The target is an HTH marR-type domain-containing protein, with this sequence: MAVQGSSDVLVDELYETTHQLRQFVEARLRTGGASVARLRAMRMLARAEQPLRMRDLSEMTGVAPRTTTSIVDSLERDGLVERVRHPHDRRAFLLRLTDKGLECHREAEEVDGRALAEATAGLGAQDRALLRDLLARIREATA

The starting minibinder has this sequence: PSEALERLVELARRLALYDLPSIGLELAHVVDLVLDVAARDGEEAERIERKIEELLEEFREYEGDRVDEFVAITREALAEVRREKRRRQ

Here is the predicted structure of the unmutated complex.
């Protein structure tokens, strides 16, 4: 862990900013009956071209398998996700959003987008372009 | 939900997402389950309570004062849920 002063401060600031943004968005999602954990699971299901296995969802969200099952159970209880039998393996189940789940996801994405727009409203076009570039460079270095 | 429960839930969420980010989504989900227990009765609520305890036991693998603090706050929130249910009866 390289440069103590400089590296520690930047890394701490990135983590701090991410956690504050998460809390900012969570507060807004909560008033609409959603949460960050549920939104992330629904987002992965919405983006998938095919219904997912539980293992796929766990890997895509980075959430432990037992917790992923618990999230899916919660979403299924609310009618947002359904388990469907795998067409070629009777022992396997696949996960997909219901119609209600797709609508709930769309609404939550709108809240998420508005919250993030609000949080970044003070950044002008040049600052936005620079920040996107810097973040992309970090993502490239860590891919 | 009571003001006491809301405060405990908020503290637990802040701890999960701010202080324990590597498992923050897992911890935040457990807090959501506490609210699910509050909204339900009978066997369904009991099943969710058991799930909460199963998940909390797994978090002990992450050893640390902050994990212990999260577990303690979450259990206090469950106790508050039980007190609220008794008051409604």
């Amino acid at each position: 862990m390289a440069v103590q002063g400089s590296s520690d401060v930047l890394v701490d600031e990135l983590y701090e900013t991410t956690h504050q943004l998460r809390q900012f968005v969570e507060a807004r999602l909560r008033t609409g009956g959603a949460s960050v954990a549920r939104l992330r699971a629904m987002r992965m299901l919405a983006r998938a071209e095919q219904p997912l296995r539980m293992r796929d969802l766990s890997e895509m969200t980075g959430v432990a398998p037992r917790t992923t099952t618990s999230i899916v159970d919660s979403l299924e209880r609310d009618g947002l996700v359904e388990r469907v039998r795998h067409p070629h393996d009777r022992r396997a189940f696949l996960l997909r959003l219901t119609d209600k789940g797709l609508e709930c996801h769309r609404e939550a994405e709108e809240v998420d987008g508005r919250a993030l727009a609000e949080a970044t409203a003070g950044l002008g076009a040049q600052d936005r372009a620079l920040l996107r570039d810097l973040l992309a460079r970090i993502r490239e270095a860590t891919a | 939900p009571s003001e006491a429960l809301e405060r405990l839930v908020e503290l637990a969420r802040r701890l999960a997402l701010y202080d324990l980010p590597s498992i923050g989504l897992e911890l935040a989900h457990v807090v959501d389950l506490v609210l699910d227990v509050a909204a339900r009765d009978g066997e369904e609520a009991e099943r969710i309570e058991r799930k909460i305890e199963e998940l909390l036991e797994e978090f002990r693998e992450y050893e640390g004062d902050r994990v212990d603090e999260f577990v303690a706050i979450t259990r206090e929130a469950l106790a508050e849920v039980r007190r609220e249910k008794r008051r409604r009866q």

Every structure and every effect on binding described here is a computer prediction, and none has been measured.

Does predicted binding drop when the binder carries Leu33Tyr? Yes, it drops. Leu33, on helix 2, only grazes the target's Ser70 and Arg77, and the mutant has no reliable bound structure. There may be too little room for an aromatic ring. The starting design remains the running best.

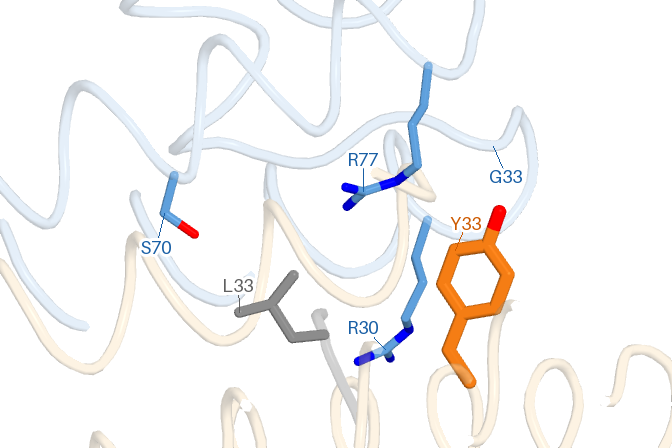
Leu33Tyr laid onto the earlier pose near target Arg30, Gly33, Ser70 and Arg77, with the old side chain gray, the new one orange and target residues blue. These views use one predicted model apiece and draw its polar contacts as dashes; some don't hold up in repeat predictions, and the text doesn't count them.

Does Glu54Trp favour or disfavour binding? It is predicted to disfavour it. Glu54, on the binder's helix 3, has no steady partner on the target, and the mutant cannot be placed with confidence, so the contacts do not explain the loss.

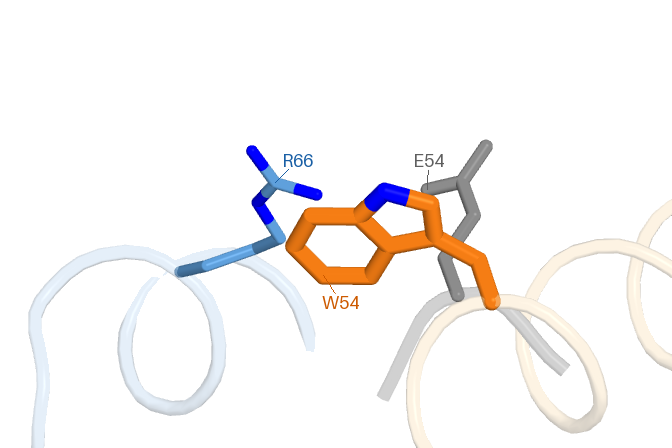
Glu54Trp laid onto the earlier pose, beside target Arg66.

Should we expect Ile48Asp to leave binding intact, or alter it? Expect it to alter binding for the worse. Ile48, on helix 3, rests against the target's Arg77. Aspartate could in principle pair with arginine, yet no dependable complex emerges, which suggests that nonpolar contact along the arginine side chain matters more here than opposite charge.

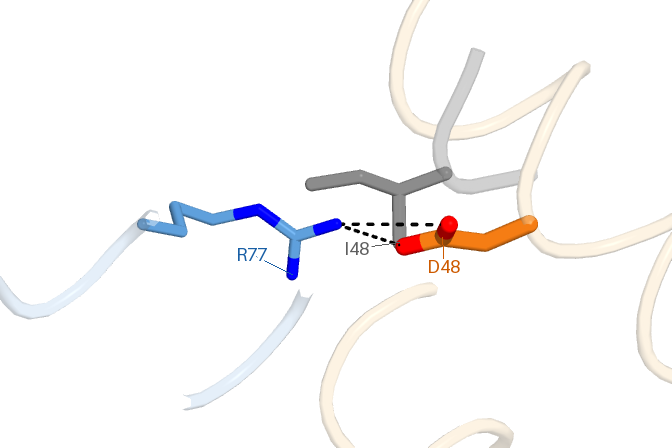
Ile48Asp beside target Arg77.

Is Tyr18Thr + Pro21Leu a good idea or a bad one? A bad one, as modelled binding falls. Tyr18, on helix 1, hydrogen-bonds to the target's Glu16 and lies against both it and His19, which the binder's loop residue Pro21 also touches. The mutant's placement is uncertain, and either change could be responsible.

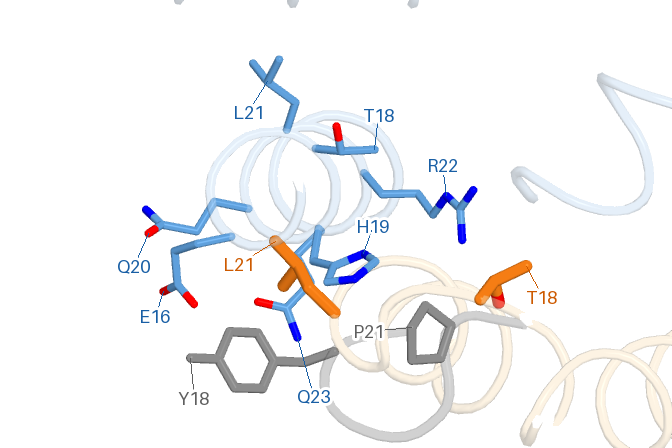
Tyr18Thr + Pro21Leu laid onto the earlier pose, with target residues including Glu16, His19 and Arg22.

Judge the Glu10Tyr mutant: does binding drop? Yes, in the prediction it does. Glu10, on helix 1, makes no lasting contact with the target, and the mutant has no trustworthy pose, so the contacts leave the cause open.

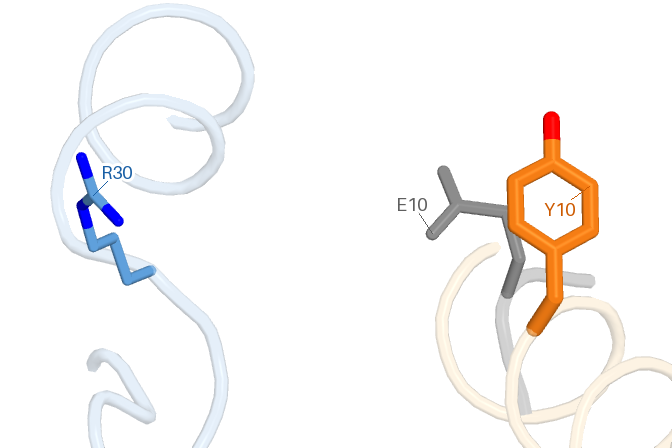
Glu10Tyr beside target Arg30.

Does Tyr18Leu help or hinder binding? It is computed to hinder it, and the binder's position becomes unclear. Leucine is hydrophobic, but lacks the hydroxyl and flat ring that tyrosine offers the target's Glu16 and His19. Since this change stands alone, one or both of those features probably matter.

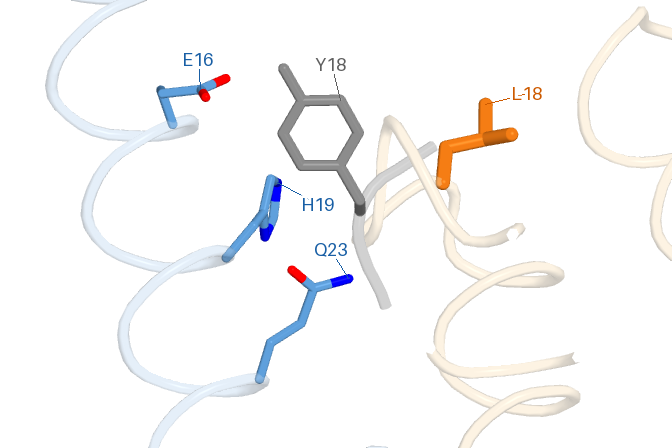
Tyr18Leu laid onto the earlier pose, near target Glu16, His19 and Gln23.

Will His29Thr + Asp36Asn leave binding as it is, or shift it? The predicted shift is for the worse, with no convincing bound arrangement. On helix 2, His29 nestles among the target's Thr67, Ser70 and Ile71 and hydrogen-bonds to Ser70, while Asp36 only brushes the target's Ser74 and Arg77. Threonine may be too short to replace the ring, but neither change is tested alone.

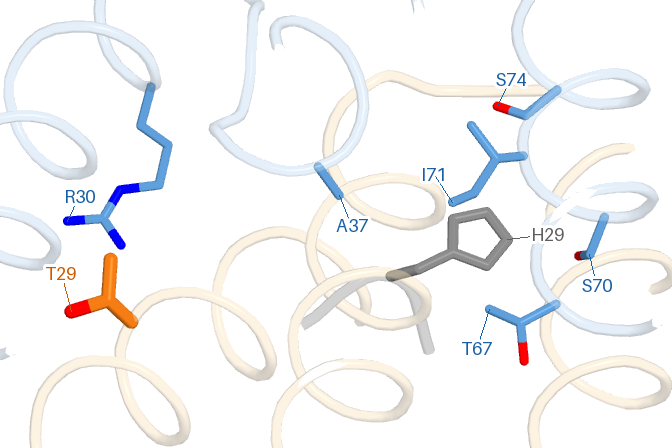
His29Thr laid onto the earlier pose, with target residues including Thr67, Ser70 and Ile71.

How about Leu55Lys: good or bad for binding? Bad, as predicted affinity falls. Leu55, on helix 3, leans on the target's Arg66. Lysine would trade a nonpolar contact for a positive charge beside another, a plausible penalty, although the mutant's structure is too uncertain to confirm it.

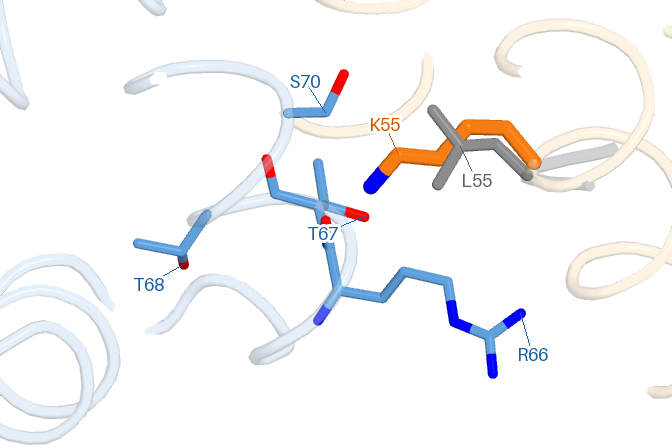
Leu55Lys laid onto the earlier pose, near target Arg66, Thr67, Thr68 and Ser70.

Consider Lys51Ala: does binding weaken? Yes, it is predicted to weaken, and no clear pose remains. Lys51, on helix 3, touches the target's Ser70, which alanine's methyl group probably cannot reach. The starting design is still the running best.

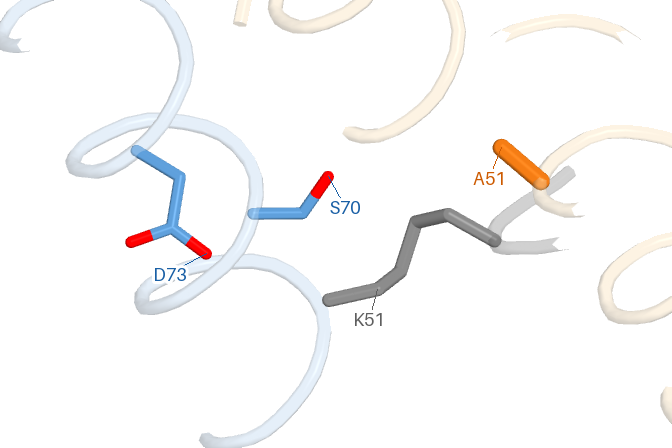
Lys51Ala laid onto the earlier pose, near target Ser70 and Asp73.

Does Lys51Glu favour or disfavour binding? It favours predicted binding, and this mutant becomes the running best. Glu51 keeps the contact with the target's Ser70 and adds a hydrogen bond to it, which may outweigh the nearby negative charge of the target's Asp73.

Elsewhere, the binder's Leu17 now meets target His19, while its His29 and Asp36 gain hydrogen bonds to the target's Ile71 backbone and Ser74, respectively. The binder's Arg13 loses its packing and salt bridge with target Glu26, but also escapes the like charge of target Arg30. The benefit may therefore be spread across the interface.

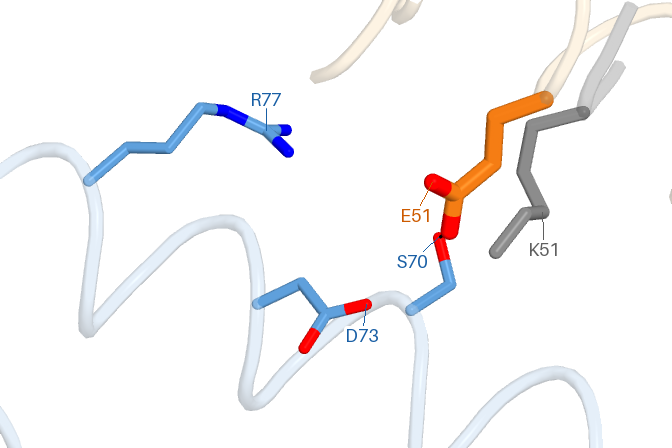
Lys51Glu near target Ser70, Asp73 and Arg77.

Should we expect Glu51Gly to preserve binding, or alter it? Expect binding to become far worse, with no credible placement on the target. Glycine has no side chain to touch or hydrogen-bond to the target's Ser70, and its flexibility may also loosen helix 3. The binder keeps Glu51.

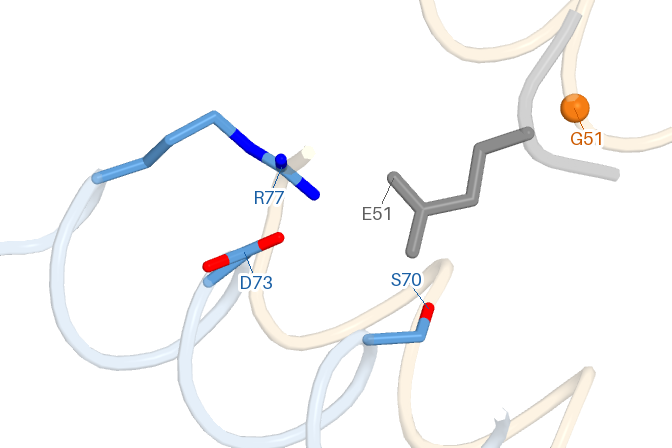
Glu51Gly laid onto the earlier pose, near target Ser70, Asp73 and Arg77.

Is Leu25Phe + Asp32Gly a good move or a bad one? A bad one, as computed binding drops, and neither helix 2 change is kept. Phe25 touches the same target residues as leucine: Val36, Ala37, Arg40 and Val63. Gly32 loses aspartate's hydrogen bond to target Ser35, while the binder's Leu17 gains contact with target Tyr15. The missing bond is a reasonable suspect, but this pair cannot separate the two effects.

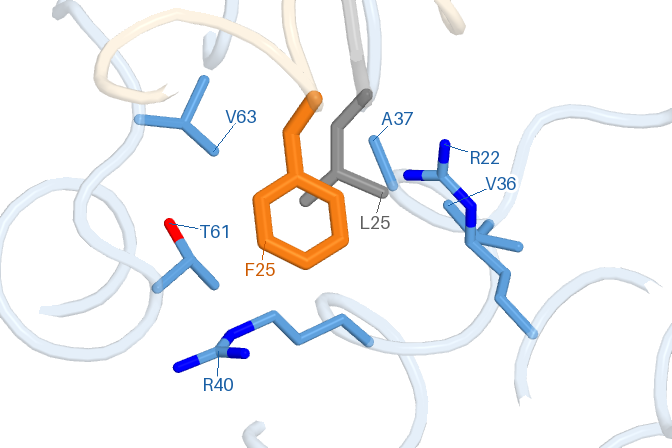
Leu25Phe among target residues including Val36, Ala37, Arg40 and Val63.

Judge Leu17Phe + Leu35Tyr: does binding drop? No, predicted binding climbs, and both changes join Lys51Glu in the running best. On helix 1, Leu17 touches the target's His19 and Gln20, whereas Phe17 spreads across its Tyr15, Thr18 and His19. On helix 2, Leu35 has no regular partner, but Tyr35 reaches the target's Arg30. The binder's Leu55 gives up a contact with target Ser70. Broad rings suit aromatic and arginine neighbours, which may explain the gain, though neither change can claim it alone.

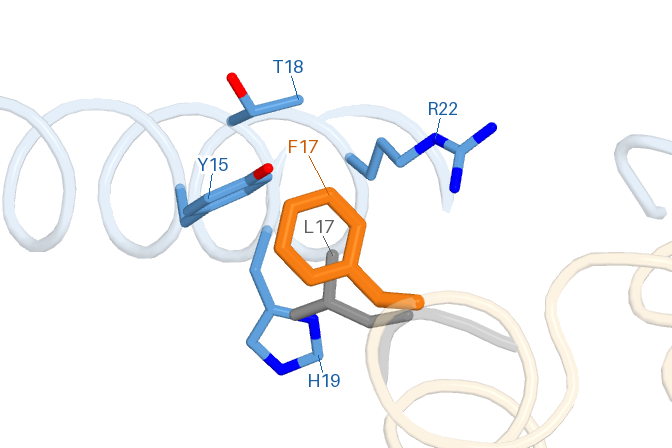
Leu17Phe near target Tyr15, Thr18, His19 and Arg22, with the old binder laid onto the new pose.

Does Arg13Gln work for or against binding? It works for it in the prediction, and is carried forward. In the running best, Arg13 on helix 1 lies against the target's Gln23 and Glu26 and again forms a salt bridge with Glu26. Gln13 touches both and hydrogen-bonds to each, and the binder's Phe17 adds contact with target Arg22. A neutral amide may suit this patch because the target's positive Arg30 is also nearby.

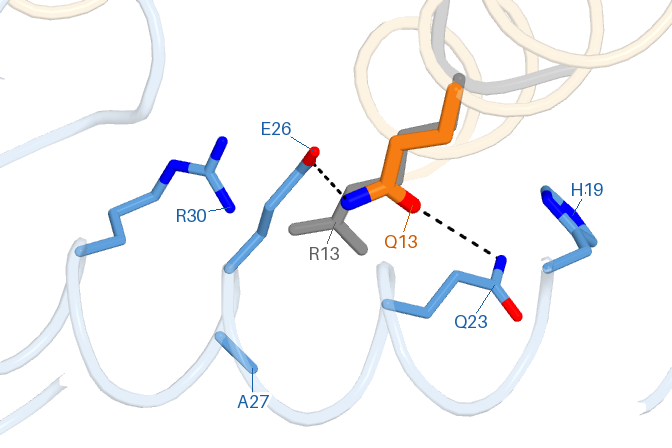
Arg13Gln with target residues including Gln23, Glu26 and Arg30.

Will Asp32Ala leave binding intact, or shift it? It shifts modelled binding for the worse and is set aside. Ala32 merely skims the target's Ser35 and Arg38, without aspartate's hydrogen bond to Ser35. The binder's Asp36 gains a salt bridge to target Arg38 but loses its bond to target Ser74, and the binder's Gln13 no longer packs against target Gln23. The new bridge apparently does not repay these losses.

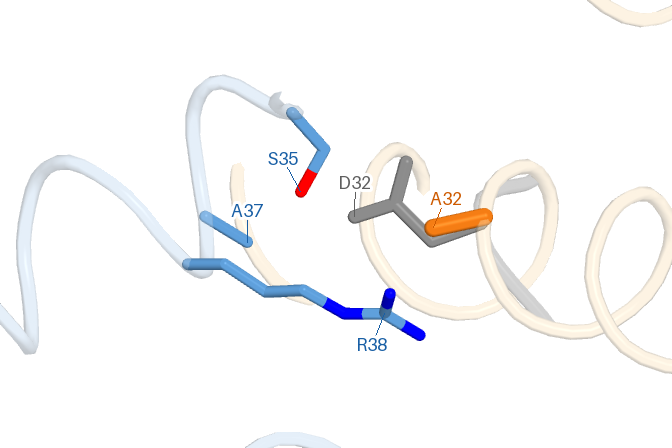
Asp32Ala near target Ser35, Ala37 and Arg38.

What about Asp32Gly on its own: good idea or bad? Bad, as predicted binding drops, so Asp32 stays. The hydrogen bond to the target's Ser35 disappears again, and the binder's Phe17 loses touch with target Arg22. Alanine suits helices well and also fares worse than aspartate, so the lost polar contact seems a better shared explanation than flexibility.

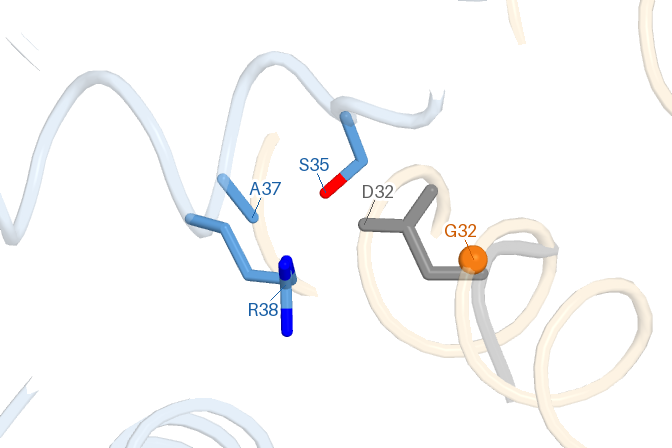
Asp32Gly near target Ser35, Ala37 and Arg38.

The best design overall carries Arg13Gln + Leu17Phe + Leu35Tyr + Lys51Glu. Its interface is modelled with confidence, and it is predicted to bind far better than the starting design.

Its sequence is: PSEALERLVELAQRLAFYDLPSIGLELAHVVDLVYDVAARDGEEAERIEREIEELLEEFREYEGDRVDEFVAITREALAEVRREKRRRQ

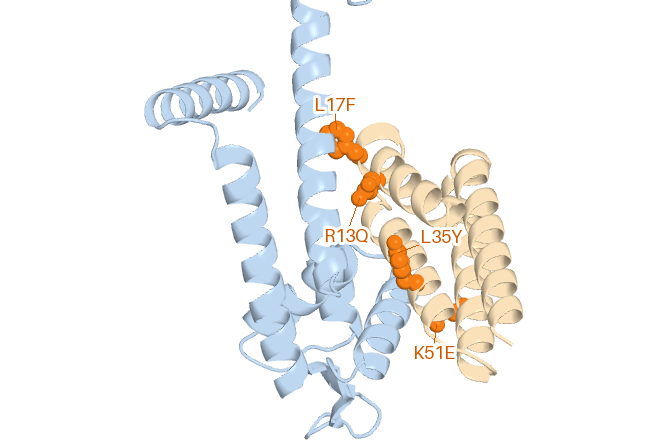
The whole final complex, with the target pale blue, the binder pale orange and the side chains that differ from the start as orange spheres.

So what does this target want from a binder? On helix 1, the predictions favour a neutral glutamine at position 13, bonding to the target's Gln23 and Glu26, and tyrosine at 18 for its Glu16 and His19. Phenylalanine at 17 covers the target's Tyr15, Thr18, His19 and Arg22, though it is supported only together with tyrosine at 35, which rests on target Arg30.

On helix 2, the favoured design has a nonpolar leucine at 25 against the target's Val36, Arg40 and Val63. Polar side chains supply the hydrogen bonds: the binder's Glu26, His29, Asp32 and Asp36 reach the target's Ala64 backbone, Ser70, Ser35 and Ser74, respectively. Of these, only Asp32 is tested singly.

On helix 3, the predictions favour nonpolar side chains at 48 and 55, against the target's Arg77 and Arg66, and glutamate at 51 to bond with its Ser70. Across the binder, they argue against aspartate at 48, lysine at 55, alanine or glycine at 32 or 51, leucine at 18, and the bulky aromatics tried at 10, 33 and 54.